Student: What surface does this nanobody cover on its target, the phospholipase A2 inhibitor NAI from Notechis ater?

Tutor: A largely hydrophobic stretch of strands, together with nearby loops and a helix. The structures are predicted, and every verdict on binding is computed from them rather than measured.

Student: Here is the target: LECEICIGLGLECNTWTKTCDANQDTCVTFQTEVIRAPVSLSLISKSCGTSDTCHLNYVETSPHNELTVKTKRTCCTGEECKTLPPPVLGHKVNPPNGLQCPGCLGLSSKECTEHLVSCRGSENQCLSIIGKEFGLFFRALSYKGCATESLCTLFEKRFWNVLEDVEVDFKCTPALPKSSQ

And the starting nanobody: QVQLVESGGGMVQPGGSLRLSCAASGFTISKYSNSWVRRAPGKGPEWVSTIEPGNGGTSYADSVKGRFTISRDNAKNTLYLQMNSLKPEDTALYYCTAIRFKIGSGFILFEFYWGQGTQVTVSS

Backbone model:
């Protein structure tokens, strides 16, 4: 299977073609909105993927009360990939849903200061990620925040990022109501 | 402390020019994809232009192609937007951003910074 590969800001990206690994049977397009009011950025990414993830077509996560990331995923094969319109995501932030999680986003594990985040829309999980950089980068990824269950499922399936492979440890736990804290 | 500070906004007549600056501190701006995003009164955010990390390529929204030029001075850790042939439709609060893609299972995890914005007003 050959797929277009790219990542870019906006609604378009410069692509090149890659022969997928033998276990990858679909192409995937991601449309991501990074929303931090009053600013929003759209990103597009294309990669190889596995068809068993194609039903997980929407994910959302919030590491901060002012920051929400929404992603829509669309699988395709063959010529249909060239004619599919990009998935459309609005820049609107979903309303709070009464749940909360610890949130933080750190470029190193020593700099991730936790704060309480109000979960939004269908975010019902608390996600925690610690990335370990292969090759001894000084920056470790640390992420905590509200997340949809679909995002947690994608972590369980070991989805790959086309730009960089990093070994990550992750944990999801059900989010708790604000009154229980 | 990570910070982006925009400057260079102001009032200008149609057809005029402005140069916006965005000074970064606490991180190396050239390691990030840097974008200008604008918000007109009563409207949602609109992507304007992006410059990719290092000597990466530039891209522009159709509404600004040929009139705006994004650039970066790595020695000064500063992003610029040269705006020529300004129109009333370019009136907005302009934000600079820095984003770097990290891995994510099922999405692209981001390192994302932005400033407070600088106002551009184009009117006669």
């Amino acid at each position: 299977l050959e797929c277009e590969i790219c990542i870019g800001l906006g609604l378009e990206c410069n692509t090149w073609t890659k022969t997928c690994d033998a276990n990858q049977d679909t192409c995937v397009t991601f449309q991501t909105e990074v929303i931090r009011a009053p600013v929003s950025l759209s990103l597009i990414s294309k990669s190889c993927g596995t068809s068993d993830t194609c039903h997980l077509n929407y994910v959302e996560t919030s590491p901060h009360n002012e920051l929400t990331v929404k992603t829509k995923r669309t699988c395709c094969t063959g010529e249909e990939c060239k004619t599919l319109p990009p998935p459309v995501l609005g820049h609107k932030v979903n309303p709070p849903n009464g749940l909360q999680c610890p949130g933080c986003l750190g470029l190193s594990s020593k700099e991730c200061t936790e704060h309480l985040v109000s979960c939004r829309g269908s975010e019902n999980q608390c996600l925690s990620i610690i990335g370990k950089e292969f090759g001894l980068f000084f920056r470790a990824l640390s992420y905590k925040g509200c997340a949809t269950e679909s995002l947690c499922t994608l972590f369980e399936k070991r989805f790959w990022n086309v730009l960089e492979d990093v070994e990550v440890d992750f944990k999801c736990t059900p989010a708790l109501p604000k009154s229980s804290q | 402390q990570v910070q982006l500070v925009e400057s260079g906004g102001g009032m200008v007549q149609p057809g005029g020019s402005l140069r916006l600056s965005c000074a970064a501190s606490g991180f190396t701006i050239s390691k990030y994809s840097n974008s200008w995003v604008r918000r007109a009164p009563g409207k949602g955010p609109e992507w304007v232009s992006t410059i990719e990390p290092g000597n990466g390529g530039t891209s522009y929204a159709d509404s600004v192609k040929g009139r705006f030029t994004i650039s970066r001075d790595n020695a000064k850790n500063t992003l610029y937007l040269q705006m020529n042939s300004l129109k009333p439709e370019d009136t907005a609060l302009y934000y600079c951003t820095a984003i770097r893609f990290k891995i994510g299972s099922g999405f692209i995890l981001f390192e994302f910074y932005w400033g407070q914005g600088t106002q551009v007003t184009v009117s006669s």

Numbering runs sequentially along each chain, with no antibody scheme. What does F107T/F110V do in the binder's CDR3?

Tutor: Computed binding stays about level, so the starting design stands. Neither version has a reliable placement on the target, leaving no contacts to interpret.

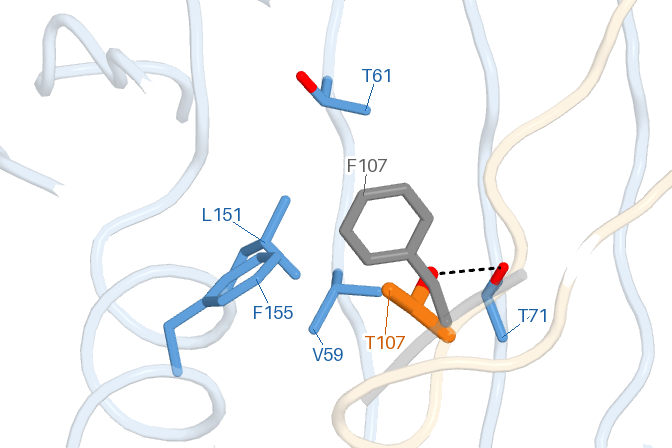
F107T near target L151 and F155, with the old side chain gray, the new one orange and target residues blue. Dashes in these pictures mark polar contacts in a single prediction; the discussion ignores those that don't recur across predictions.

Student: And L109I, in the same loop?

Tutor: The prediction hardly moves, and the substitution is set aside. Shifting the side chain's branch point leaves the docking just as uncertain.

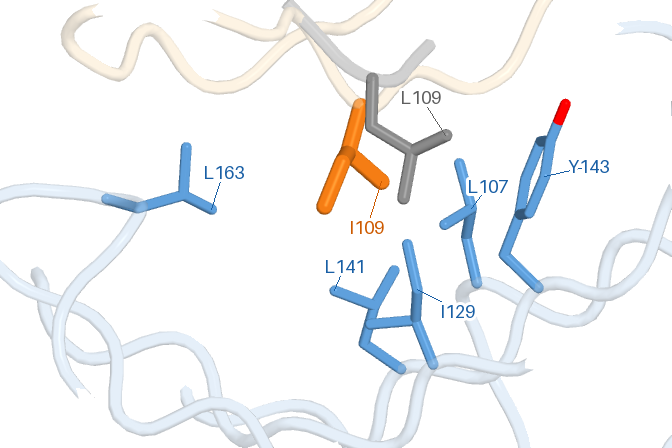
L109I with target L107, I129 and L141.

Student: What about P53A/R100K/G104I/S105V, across CDR2 and CDR3?

Tutor: It comes out about even, so we keep the start. The extra hydrophobic bulk in CDR3 yields no dependable binding mode.

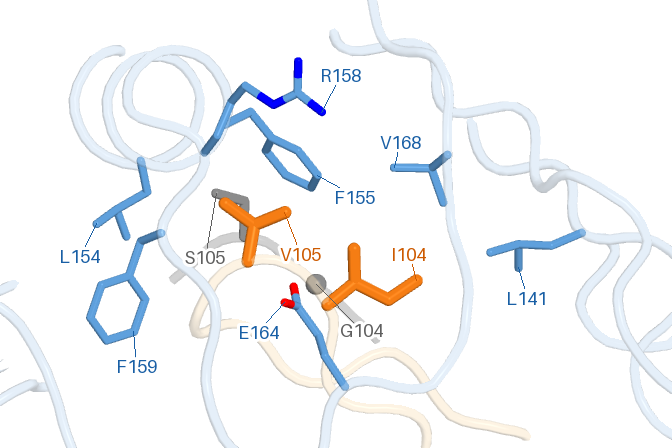
G104I/S105V with target L154, F155 and F159.

Student: Next is S33Y, in CDR1.

Tutor: Computed binding goes up, making this the best design so far. The nanobody now has a credible placement, with its Y33 against target L9. The ring probably supplies a hydrophobic surface that serine lacks.

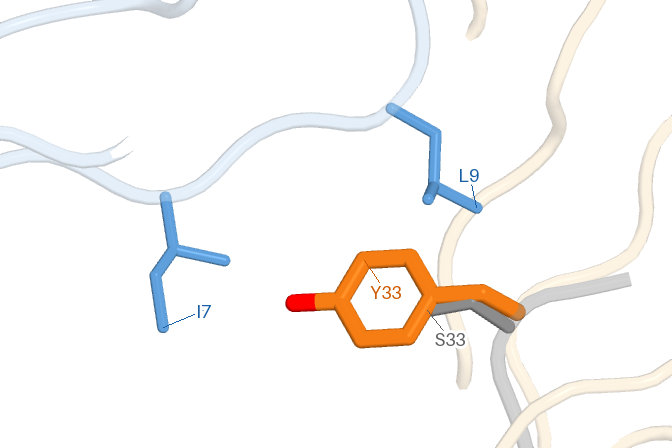
S33Y with target I7 and L9.

Student: What does K31D/E52Y/G104L/L109I do on top of that?

Tutor: It comes out slightly ahead and is kept. Binder G104 only grazes target V162, whereas L104 rests against W160 and V166. Binder D31 newly brushes target F137, and binder Y52 skims G8 and L9. Position 109 keeps target L141, while binder W47 loses L9. Burying the new leucine may help, but its effect isn't isolated.

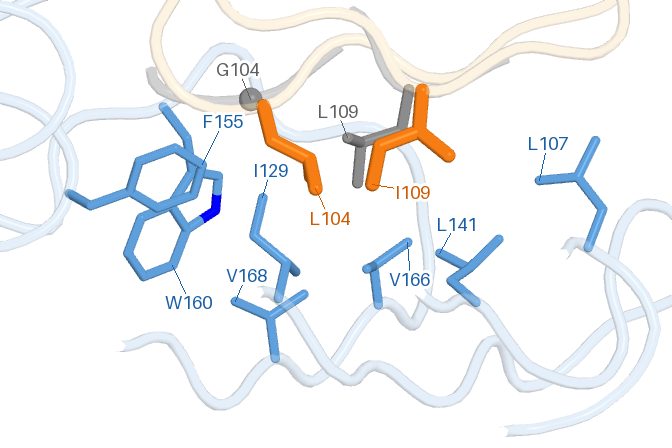
G104L/L109I with target L141, W160 and V166.

Student: And Y33L?

Tutor: That is predicted to destabilize the complex, so tyrosine stays. Leucine still meets target L9, but despite gains elsewhere, binder I108 loses target L43 and binder W114 loses V39. The flat ring may seat the whole nanobody better.

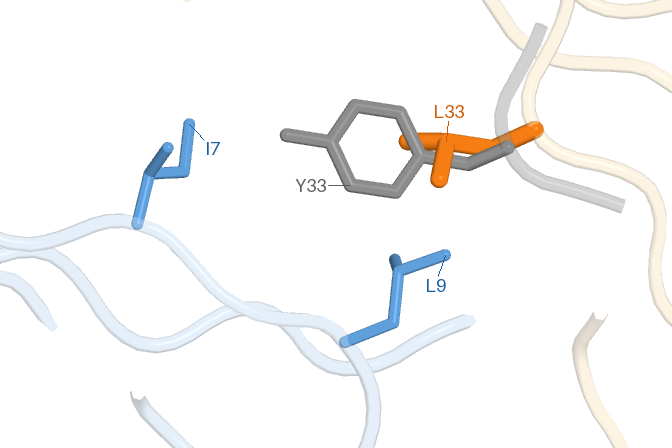
Y33L with target I7 and L9.

Student: How does Y33I/Y52N fare?

Tutor: It falls far behind in the prediction and is dropped. Both rings beside target L9 are gone, and the placement becomes uncertain again. That suggests this patch prefers aromatic partners, though the two effects can't be separated.

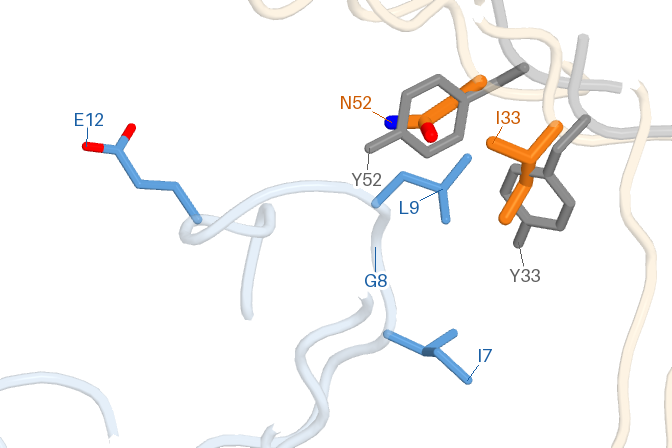
Y33I/Y52N with target G8 and L9.

Student: What happens with I103Y/F110I, in CDR3?

Tutor: The pair is predicted to stabilize the complex and carries forward. Binder Y103 turns light contacts with target I7, S45 and L163 into packing, adds F30, and makes a backbone hydrogen bond to E164. Binder 110 leaves target V34, L67, V69 and L105 for L141. The nanobody shifts, and its Y52 and S105 hydrogen-bond to the target backbone at L9 and L154, so the benefit may be spread widely.

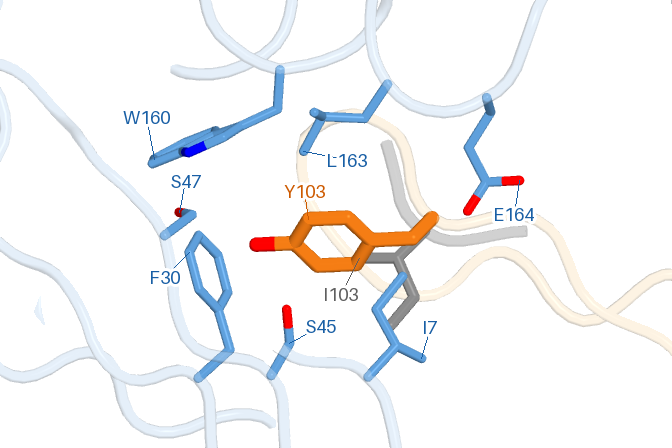
I103Y with target I7, F30, S45 and E164.

Student: Then Y52I/R100W/K102H/Y103R?

Tutor: Computed binding goes down sharply, and none is kept. Binder I52 loses the hydrogen bond to target L9, and binder H102 loses the salt bridge to E133. Binder R103 trades its packing for a hydrogen bond to target S47. Binder W100 removes a like-charge pairing with target R139, apparently too little compensation.

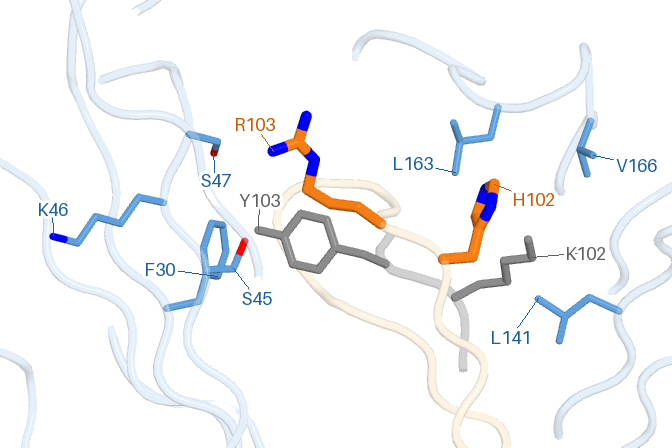
K102H/Y103R with target S47 and L163.

Student: What about Y103I/S105A?

Tutor: This round comes out ahead and becomes the best design so far. Binder I103 retains target I7, S45 and the backbone bond to E164, and adds N161, so a ring seems unnecessary here. Binder A105 gives up serine's hydrogen bond but still sits against target L154 and F155, a nonpolar helix surface that plausibly suits a methyl group. Binder I110 also gains a backbone hydrogen bond with target G106.

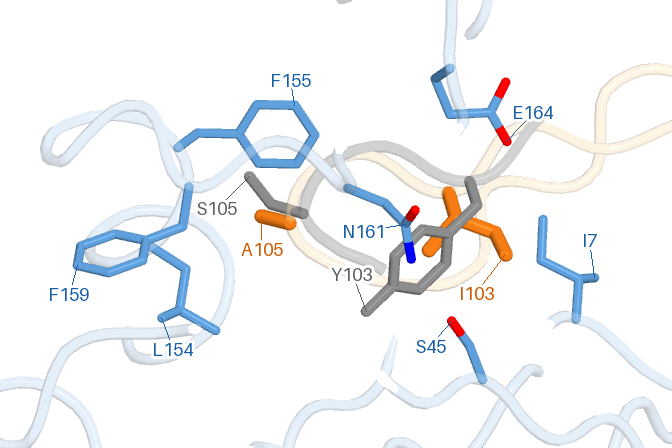
Y103I/S105A with target I7, L154, F155 and N161.

Student: And Y33S/A105V?

Tutor: It is predicted to destabilize the complex greatly, so both are discarded. Binder S33 scarcely reaches target L9. Binder V105 adds target W160, but the nanobody moves and loses contacts with P38 and V39. Losing the ring is a likely cause, and valine's bulk may contribute.

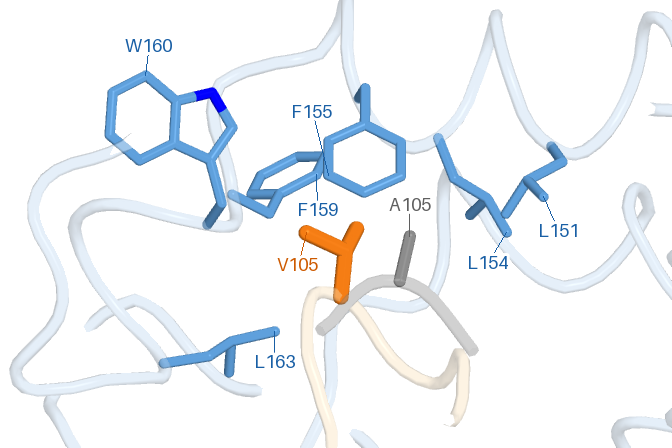
A105V with target L154, F155 and W160.

Student: What does G106L do alone?

Tutor: Computed binding drops steeply, so glycine stays. Glycine lies lightly against target F30 and L151, while leucine leaves no trustworthy placement. The loop may lack room for a side chain, or need glycine's backbone freedom.

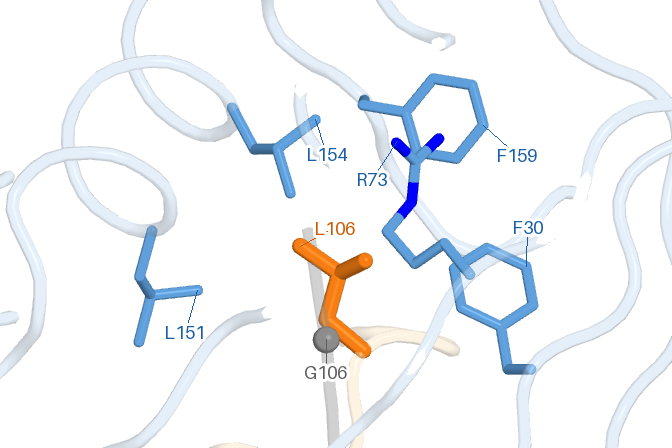
G106L with target F30 and L151.

Student: Next is E111H on the binder.

Tutor: It edges slightly ahead in the prediction and is kept. The glutamate lies against target G106, whereas histidine meets L107 and hydrogen-bonds to the target's own E111. Replacing an acid near another acid may help. Binder R100 loses its salt bridge to target E133, perhaps limiting the gain.

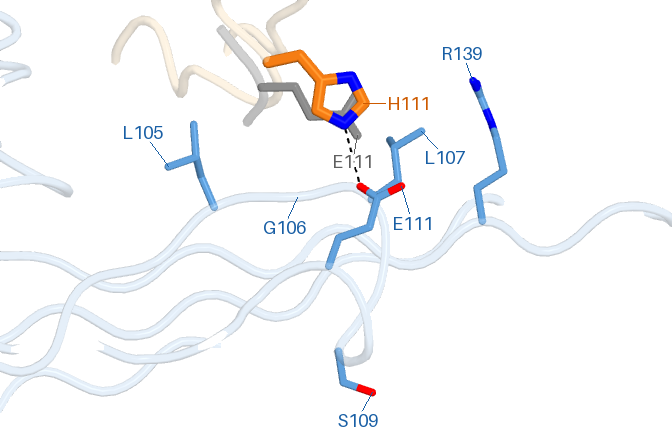
Binder E111H with target G106, L107 and E111.

Student: How about I110F/H111E?

Tutor: That lands far behind and is rejected. Binder 110 abandons target G106, L107 and L141 for V34, L67 and V69, and the hydrogen bond to target E111 disappears. The nanobody shifts, also breaking its Y52 bond to target L9. Phenylalanine may steer CDR3 into a poorer arrangement, though it isn't tested alone.

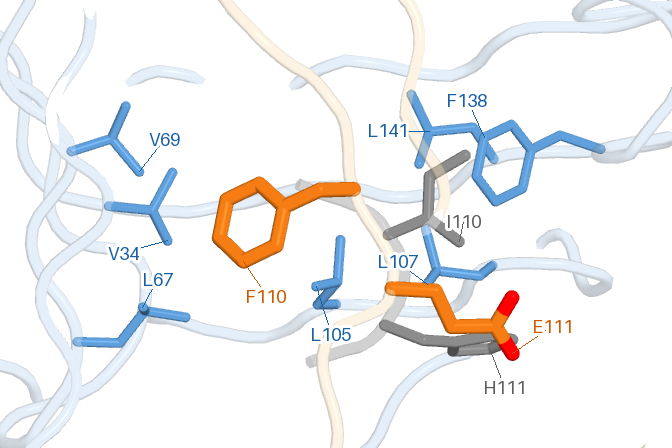
I110F/H111E with target V34, L67, V69 and L107.

Student: And A105F?

Tutor: The prediction is a strongly destabilized complex, so alanine remains. The ring leaves target L154 and F155 for R158 and L163, and the displaced nanobody loses contacts at L9 and V39. The site against the helix seems too tight for phenylalanine.

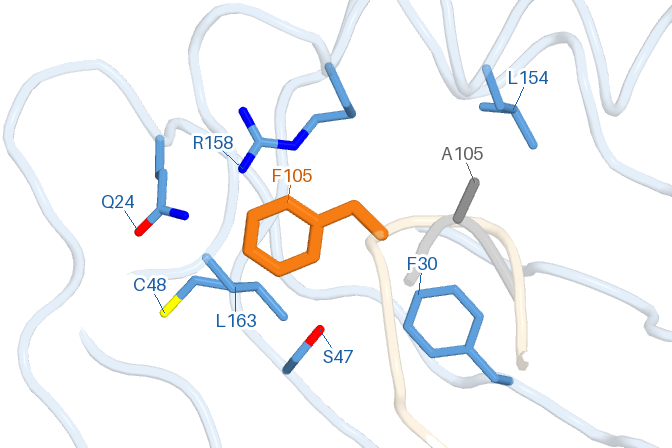
A105F with target L154, R158 and L163.

Student: What about Y33S/A105T/I108V/H111E?

Tutor: Computed binding goes far down, and the set is dropped. Binder S33 only skims target L9, and binder T105 exchanges F155 for R158. Binder V108 meets target T32 instead of I129, L141 and Y143, and histidine's hydrogen bond is gone. Several anchors change together, so no single substitution takes the blame.

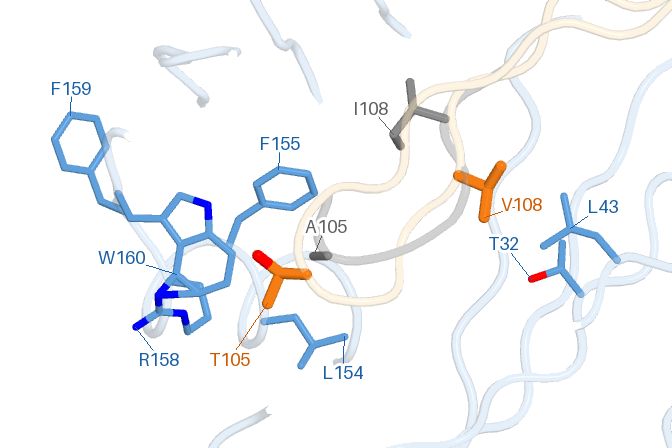
A105T/I108V with target T32, L154 and R158.

Student: Which design is best overall?

Tutor: The one from the E111H round, carrying K31D/S33Y/E52Y/G104L/S105A/L109I/F110I/E111H. It comes out far ahead of the start, with a confidently predicted interface.

Its sequence is: QVQLVESGGGMVQPGGSLRLSCAASGFTISDYYNSWVRRAPGKGPEWVSTIYPGNGGTSYADSVKGRFTISRDNAKNTLYLQMNSLKPEDTALYYCTAIRFKILAGFIIIHFYWGQGTQVTVSS

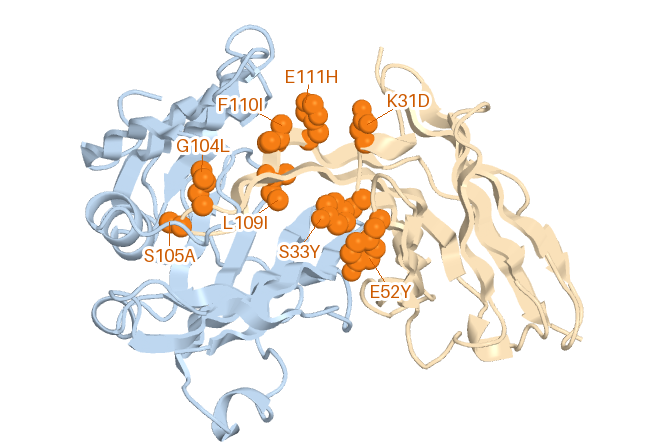
The final complex, with the target pale blue, the binder pale orange and side chains that differ from the start as orange spheres.

Student: So what does this target want from a binder?

Tutor: The predictions favor tyrosines beside target L9: binder Y33 for packing, the best-supported choice, and Y52 for a hydrogen bond to the backbone.

They also favor a hydrophobic CDR3. Binder F101 and I103 cover target I7, binder L104 meets target F155, W160 and V168, binder F107 lies over target L43, and binder I108 and I110 share target L141. Among the polar links, binder K102 pairs with target E133 and binder H111 with target E111. The framework contributes too, with P45, Y95 and W114 around target P38 and V39.

Size matters alongside hydrophobicity, and the modelled complex prefers alanine at binder 105 and glycine at 106. Avoid bulk at those two positions, avoid losing the ring at 33, and be wary of combinations that restore phenylalanine at 110 or strip away the polar links.